# Substitutions in a minibinder against an AbrB/MazE/SpoVT family protein

The target was an AbrB/MazE/SpoVT family DNA-binding domain-containing protein from Candidatus Lokiarchaeota archaeon.

Target sequence: MKDIVFLSVDSSGVLGFSIKQNVLDTLQLKWKELIEIEIFKEYKGQASFVLLRKIRKFGSSFGVSIPKKLVKELNFKKDESLQVDLRKPS

Starting binder: QLSPNEVIEMAIYQRDGKLYLLIEVRDPETEPKEVVTVRHGDIEARLYPPDSEPAKAAEADGWYAEVEVSSKEEAYAIVALFARKLQ

Nothing was measured in a lab: the structures and outcomes alike were computed predictions.

## Step 1: Y13V+L22Y+K72R

In the Y13V+L22Y+K72R variant, predicted binding was far weaker than in the starting design, which remained the reference. On the binder's first strand, Y13 had rested against target F49, L70 and L74, and the shorter valine no longer reached L74. On strand 2, L22Y lost target P67, while K72R on helix 2 moved a salt bridge from target E36 to E38. Binder E24 also lost its bridge to target R53. Poorer coverage of a hydrophobic patch was a plausible cause, though no substitution was tested alone.

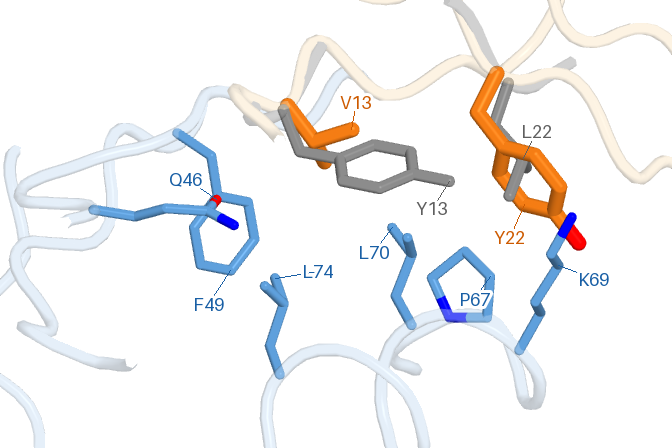
Y13V and L22Y near target F49, P67, L70 and L74, with old side chains gray, new ones orange and target residues blue. Throughout, dashed lines are the polar contacts of just the one model drawn; the text follows the consensus of the predictions, so the two can differ.

## Step 2: L2I+Y13L+A58M

The status of L2I+Y13L+A58M was a large drop in predicted affinity versus the reference. The variant could not be placed on the target with confidence. Binder L2 and A58 had only grazed target lysines, so suspicion fell on Y13L: leucine is hydrophobic, but lacks the reach and flat face of an aromatic ring.

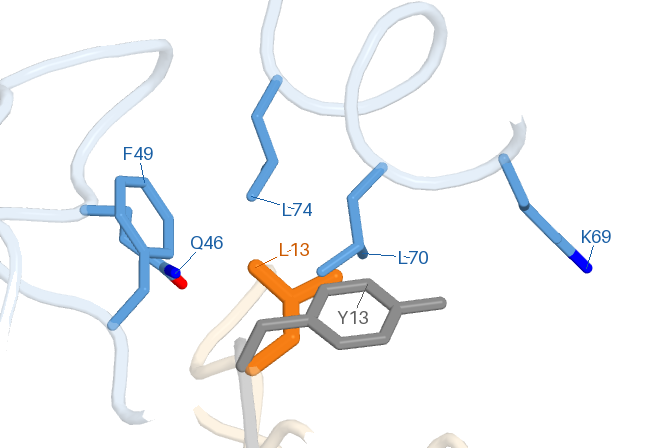
Y13L laid onto the reference pose, near target F49, L70 and L74.

## Step 3: M10R+A11L+Y13P

Honestly, the M10R+A11L+Y13P mutant looked like a big setback in the prediction, and no reliable complex emerged. The binder's first strand had paired with a target strand, through backbone hydrogen bonds from M10 to target L52 and from I12 to target V50. Proline may have distorted that strand while also removing the ring. Charge beside target L52, or extra bulk where A11 met target L70, could also have hurt.

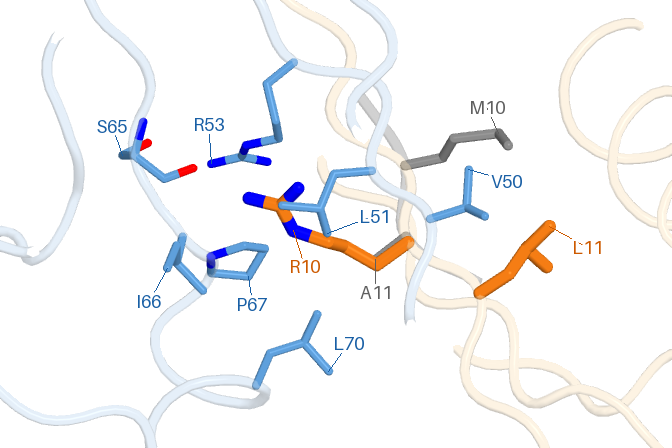
M10R and A11L laid onto the reference pose, near target V50, L51 and L70.

## Step 4: V7G+Y13W+Q14R

Within the binder, V7G+Y13W+Q14R increased predicted affinity, and this variant became the reference. W13 covered target F49, L70 and L74 as tyrosine had, perhaps more fully with its larger ring. R14 kept the backbone hydrogen bond to target Q46, and G7 gave up a faint loop contact with target K54.

Elsewhere, binder E9 gained a salt bridge to target R56, and binder R26 and D27 settled against target R56 and K54, respectively. Binder Y64 lost its hydrogen bond to target K69. The gain could have come from the ring, a more flexible loop, or both.

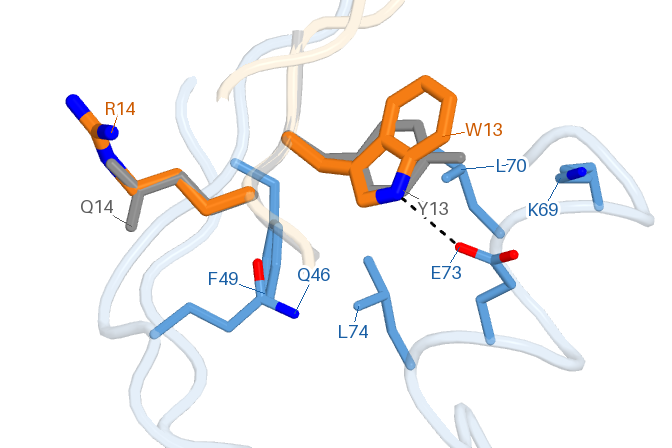
Y13W and Q14R near target Q46, F49, L70 and L74.

## Step 5: I8L+R15K+R26K

In the I8L+R15K+R26K variant, the modelled association was much weaker than in the reference. L8 stayed peripheral and K15 kept the salt bridge to target E73. Loop residue R26, however, had lain against target R56 and hydrogen-bonded to target S65, and lysine did neither. The bridges from binder E24 to target R53 and binder D27 to target R56 vanished too. Arginine's flat guanidinium group can stack on another arginine despite the like charge, which may explain why lysine was a poor stand-in.

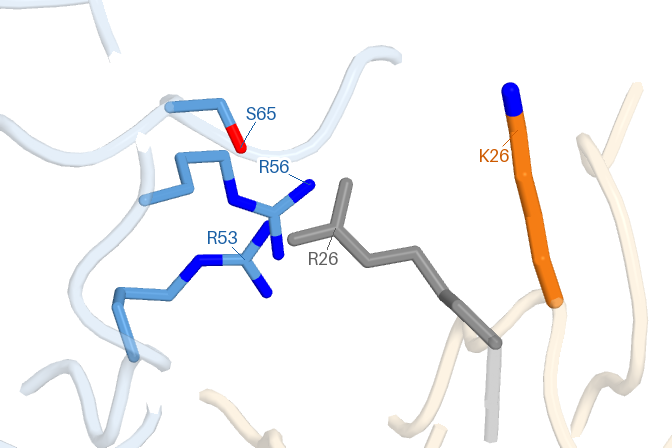
R26K near target R53, R56 and S65.

## Step 6: I12V+W13Y+R26P

With I12V+W13Y+R26P, predicted affinity diminished versus the reference. V12 preserved the backbone pairing with target V50, but Y13 fell short of target L74, and P26 made no lasting contact. Binder R15 and E24 also lost their bridges to target E73 and R53. Either the smaller ring or the altered loop could have been responsible.

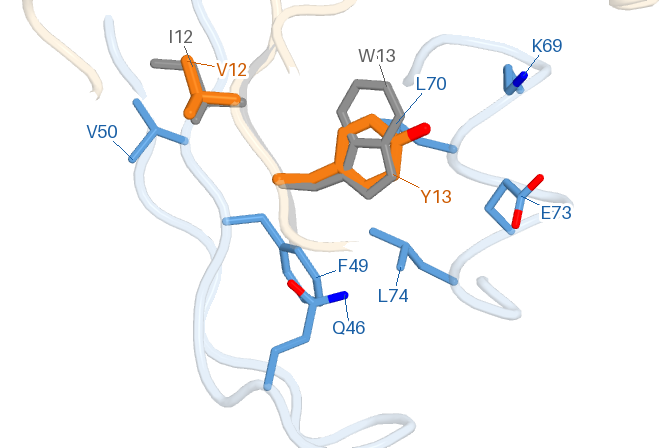
W13Y and I12V near target F49, V50, L70 and L74.

## Step 7: N5Y+I8V+K72R

The N5Y+I8V+K72R mutant looked like an improvement in predicted binding and was carried forward as the reference. Loop residue N5 had only brushed target L34, whereas tyrosine lay against target L52 and P89. V8 remained marginal. Binder K72 had by then shown only an unfavorable proximity to target R87, while R72 formed a salt bridge with target E38, hydrogen-bonded to target S48 and rested on target V50.

Both the added ring and arginine's broader hydrogen bonding plausibly helped. K72R had also been part of step 1, a reminder that a losing combination says little about each member.

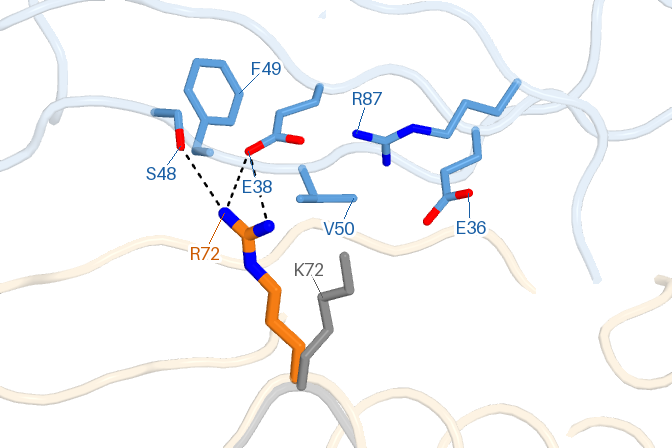
K72R near target E36, E38, S48, V50 and R87.

## Step 8: E9Y+A11D+R14H

The E9Y+A11D+R14H change sharply decreased the binder's predicted affinity, leaving no dependable binding mode. All three positions lay on strand 1. E9 had formed salt bridges with target R53 and R56, which neutral tyrosine cannot replace, and A11D put a charge where a methyl group had met target L70. Either seemed more damaging than R14H, since R14 had held target Q46 through a backbone hydrogen bond.

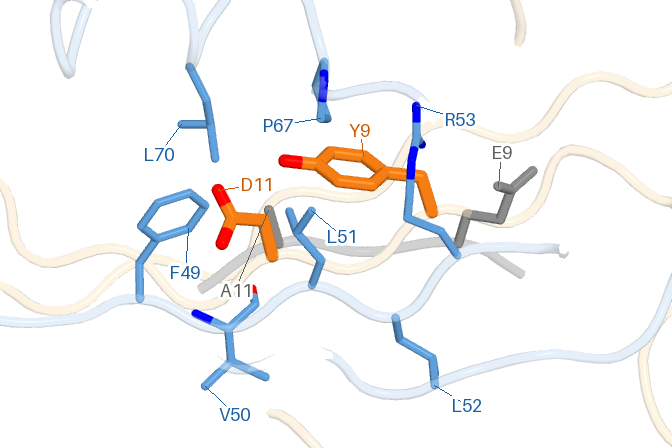
E9Y and A11D laid onto the reference pose, near target L51, R53 and L70.

## Step 9: M10Q+Y64F+V79A

In the M10Q+Y64F+V79A variant, binding was predicted to be far weaker than in the reference. Q10 kept both backbone pairing and side-chain contact with target L52, while V79A on helix 2 removed a light touch on that leucine. F64 on strand 5 leaned on target K69. Binder A11 shifted from target L70 to L51, and W13 lost target L74. A less hydrophobic setting for target L52 may have mattered, but the contacts did not fully explain so large a loss.

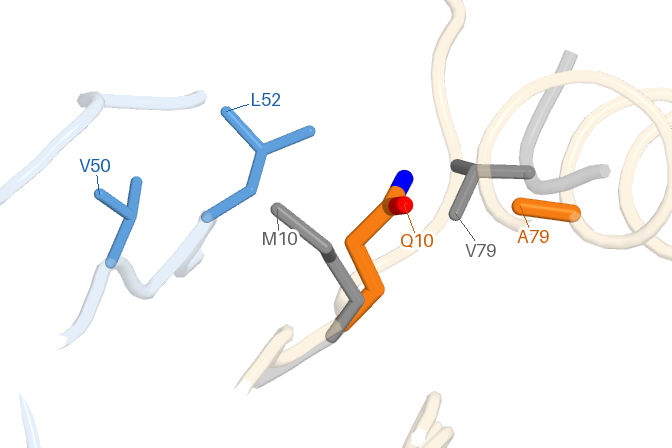
M10Q and V79A near target V50 and L52.

## Step 10: Q1S+I43T+P54E

With Q1S+I43T+P54E, predicted affinity was about retained, and the reference stayed. These positions, at the N-terminus, on strand 4 and on helix 1, had no persistent contact with the target before or after. Binder R26 lost its contacts with target R56 and S65 at no evident cost, which cast doubt on those contacts as the explanation for step 5.

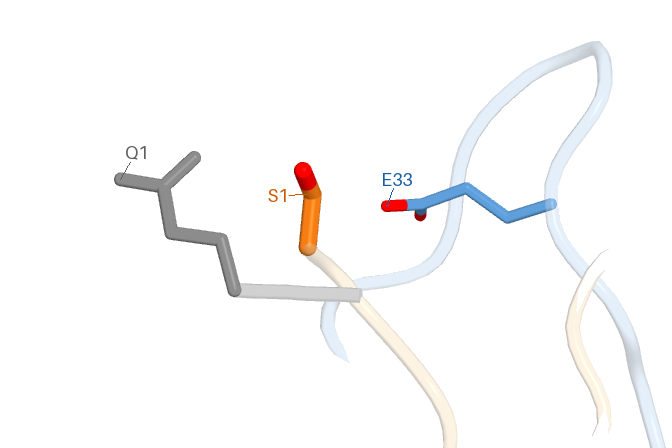
Q1S with target E33.

## Step 11: E6G+L22M+Y64F

Honestly, E6G+L22M+Y64F looked like a wash in the prediction and was not kept. M22 covered target P67, K69 and L70 just as leucine had, consistent with a flexible hydrophobic chain of similar size fitting there. F64 sat more firmly against target K69 than tyrosine had, and position 6 still only skimmed target L34.

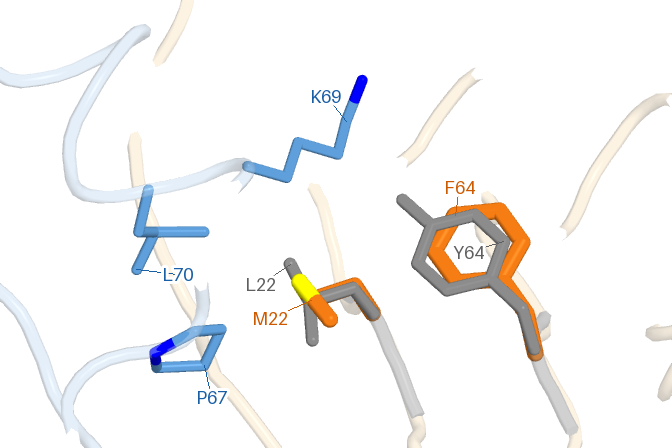
L22M and Y64F near target P67, K69 and L70.

## Step 12: E6G+L21A+Y48E

Within the binder, E6G+L21A+Y48E did not appreciably alter predicted affinity, so the reference stood. G6 again grazed target L34, and strand positions 21 and 48 did not engage the target in either form. Binder E9 and D27 both lost their bridges to target R56, suggesting that this arginine was a dispensable partner.

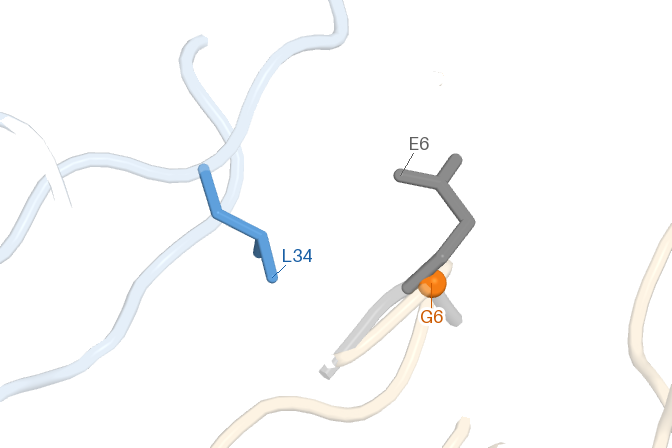
E6G near target L34.

## Step 13: I12V+R15G+D27N

In the I12V+R15G+D27N variant, modelled binding was about as strong as in the reference, which was retained. V12 lost side-chain contact with target V50 but kept the backbone pairing. G15 gave up the bridge to target E73, along with a like-charge approach to target K69, and N27 lost the bridges to target K54 and R56. These ion pairs apparently added little, as is common where water competes for the charges.

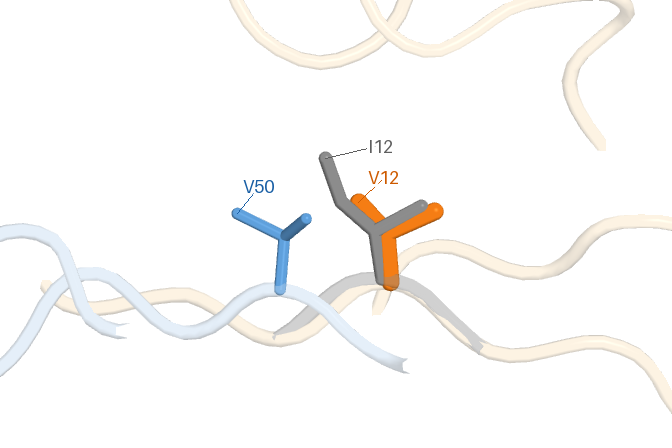
I12V beside target V50.

## Step 14: E9W+A11M+W13L

The status of E9W+A11M+W13L was a steep fall in predicted affinity, with no trustworthy placement on the target. The substitutions removed the acid facing target R53, enlarged the small residue against target L70, and took away the ring that had covered target K69, L70 and L74 and hydrogen-bonded to E73. This echoed steps 2, 3 and 8 without singling out a cause.

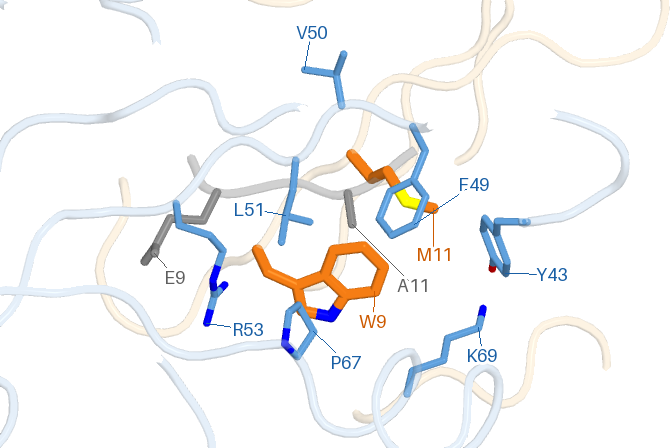
E9W and A11M laid onto the reference pose, near target L51, R53 and P67.

## Step 15: D27E+K33E+Y64F

The D27E+K33E+Y64F mutant looked like a draw in predicted binding and was set aside. E27 kept the negative charge but lost aspartate's bridges to target K54 and R56, further evidence that they were optional. Loop position 33 stayed out of the interface, and F64 again rested on target K69 without a net gain.

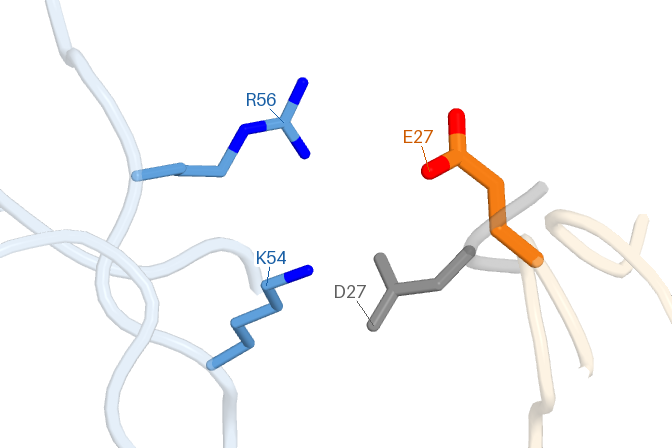
D27E near target K54 and R56.

## Step 16: W13Y+L22M+H40Y

The W13Y+L22M+H40Y change left predicted affinity essentially unaltered, and the reference held. Y13 still reached target L70 and L74, though it lost target K69 and the hydrogen bond to E73. M22 kept target P67 and K69 but not L70, and position 40 on strand 3 stayed uninvolved. Tyrosine thus seemed adequate here, which cautioned against crediting tryptophan alone for step 4.

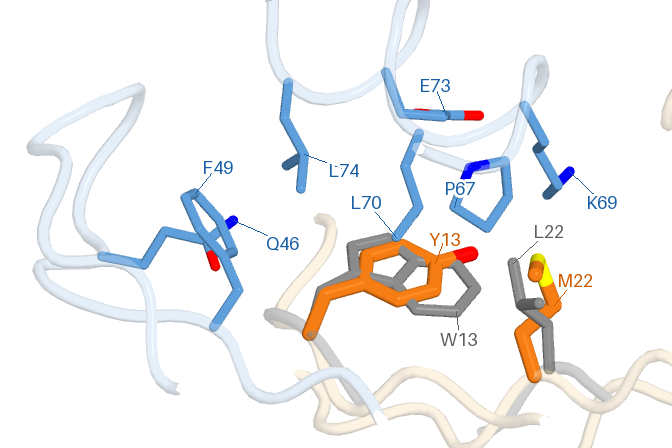
W13Y and L22M near target P67, K69, L70, E73 and L74.

## Step 17: E9A+R72K+Y76L

In the E9A+R72K+Y76L variant, expected binding was far weaker than in the reference, and the complex became uncertain. Alanine could not replace E9's bridges to target R53 and R56. On helix 2, R72K removed the guanidinium that had engaged target E38 and S48, and Y76L removed the hydrogen bond donor for target E36. Weakening two polar sites together was probably too much.

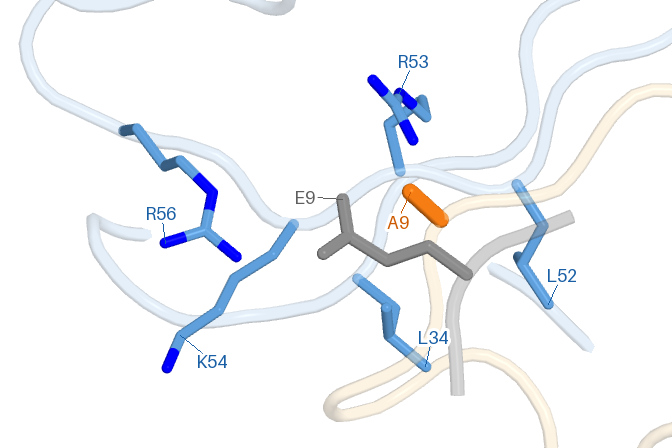
E9A laid onto the reference pose, near target R53, K54 and R56.

## Step 18: E6L+V8G+M10D

With E6L+V8G+M10D, predicted affinity diminished greatly, and no convincing bound arrangement remained. Binder E6 and V8 had made only glancing contacts, whereas M10 had paired with and leaned on target L52. Aspartate is charged and a poor strand former, making it the likeliest culprit, though G8 may also have loosened the entry into the strand.

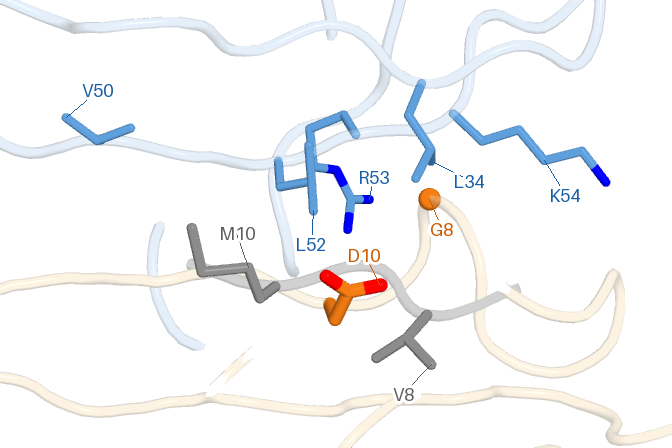
M10D and V8G laid onto the reference pose, near target L34, V50 and L52.

## Step 19: I12V+L22V+E59D

Frankly, I12V+L22V+E59D looked like a long way backward in predicted binding. V12 kept its backbone pairing and had been tolerated in step 13, which pointed toward the other substitutions. V22 lost target P67 and L70 and scarcely reached K69. Loop residue D59 kept the salt bridge to target K72 but no longer lay against target K68. Both side chains may simply have been too short.

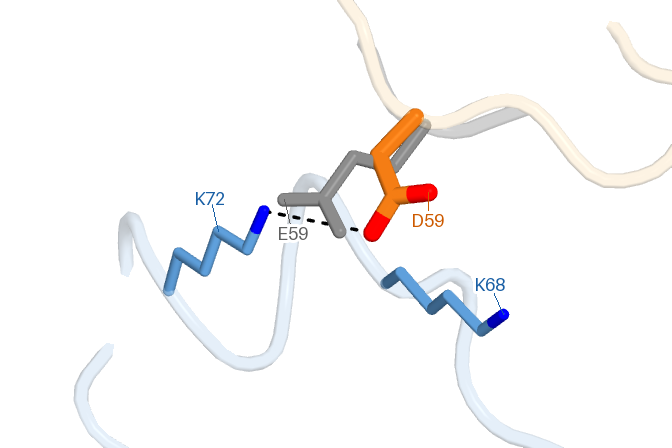
E59D near target K68 and K72.

## The resulting design

The best design was the reference from step 7, carrying V7G+Y13W+Q14R and N5Y+I8V+K72R. It was predicted to bind far better than the start, with a confidently modelled interface.

Final sequence: QLSPYEGVEMAIWRRDGKLYLLIEVRDPETEPKEVVTVRHGDIEARLYPPDSEPAKAAEADGWYAEVEVSSREEAYAIVALFARKLQ

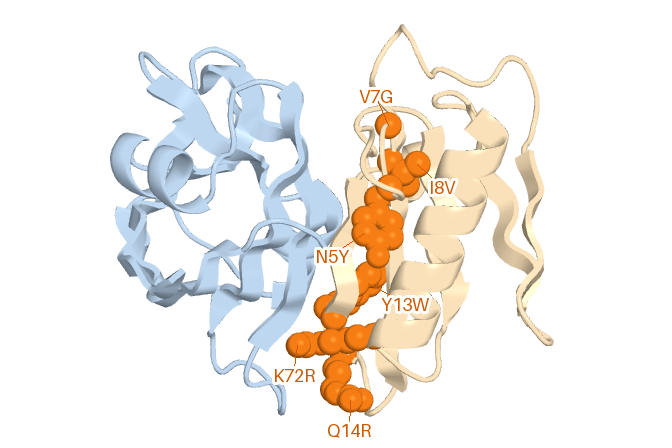
The whole final complex, with the target pale blue, the binder pale orange and side chains that differ from the start as orange spheres.

## What this target wants from a binder

The predictions favored a binder strand paired with target V50 and L52 through the backbone of positions 12 and 10. Because substitutions always came in groups, individual side-chain preferences remained inferences. Along that strand they pointed to an acid at 9 facing target R53, a hydrophobic residue such as methionine at 10 against target L52, a small alanine at 11 against target L70, and tryptophan or tyrosine at 13 reaching target L70 and L74. Beside the strand, leucine or methionine at 22 suited target P67 and K69.

Around this core, the favored design placed binder Y5 on target L52 and P89, R72 at target E38 and S48, Y76 at target E36, and E59 at target K68 and K72. Binder R26 and the bridge from binder E24 to target R53 also seemed worth keeping, since every variant that lost either fared worse. Binder positions 6, 15, 27 and 64 tolerated some change, as did 12 with valine.

The predictions argued against combinations that removed the acid at 9, put polar or charged residues at 10, added bulk or charge at 11, dropped the aromatic ring at 13, or made 22 as short as valine or as large as tyrosine.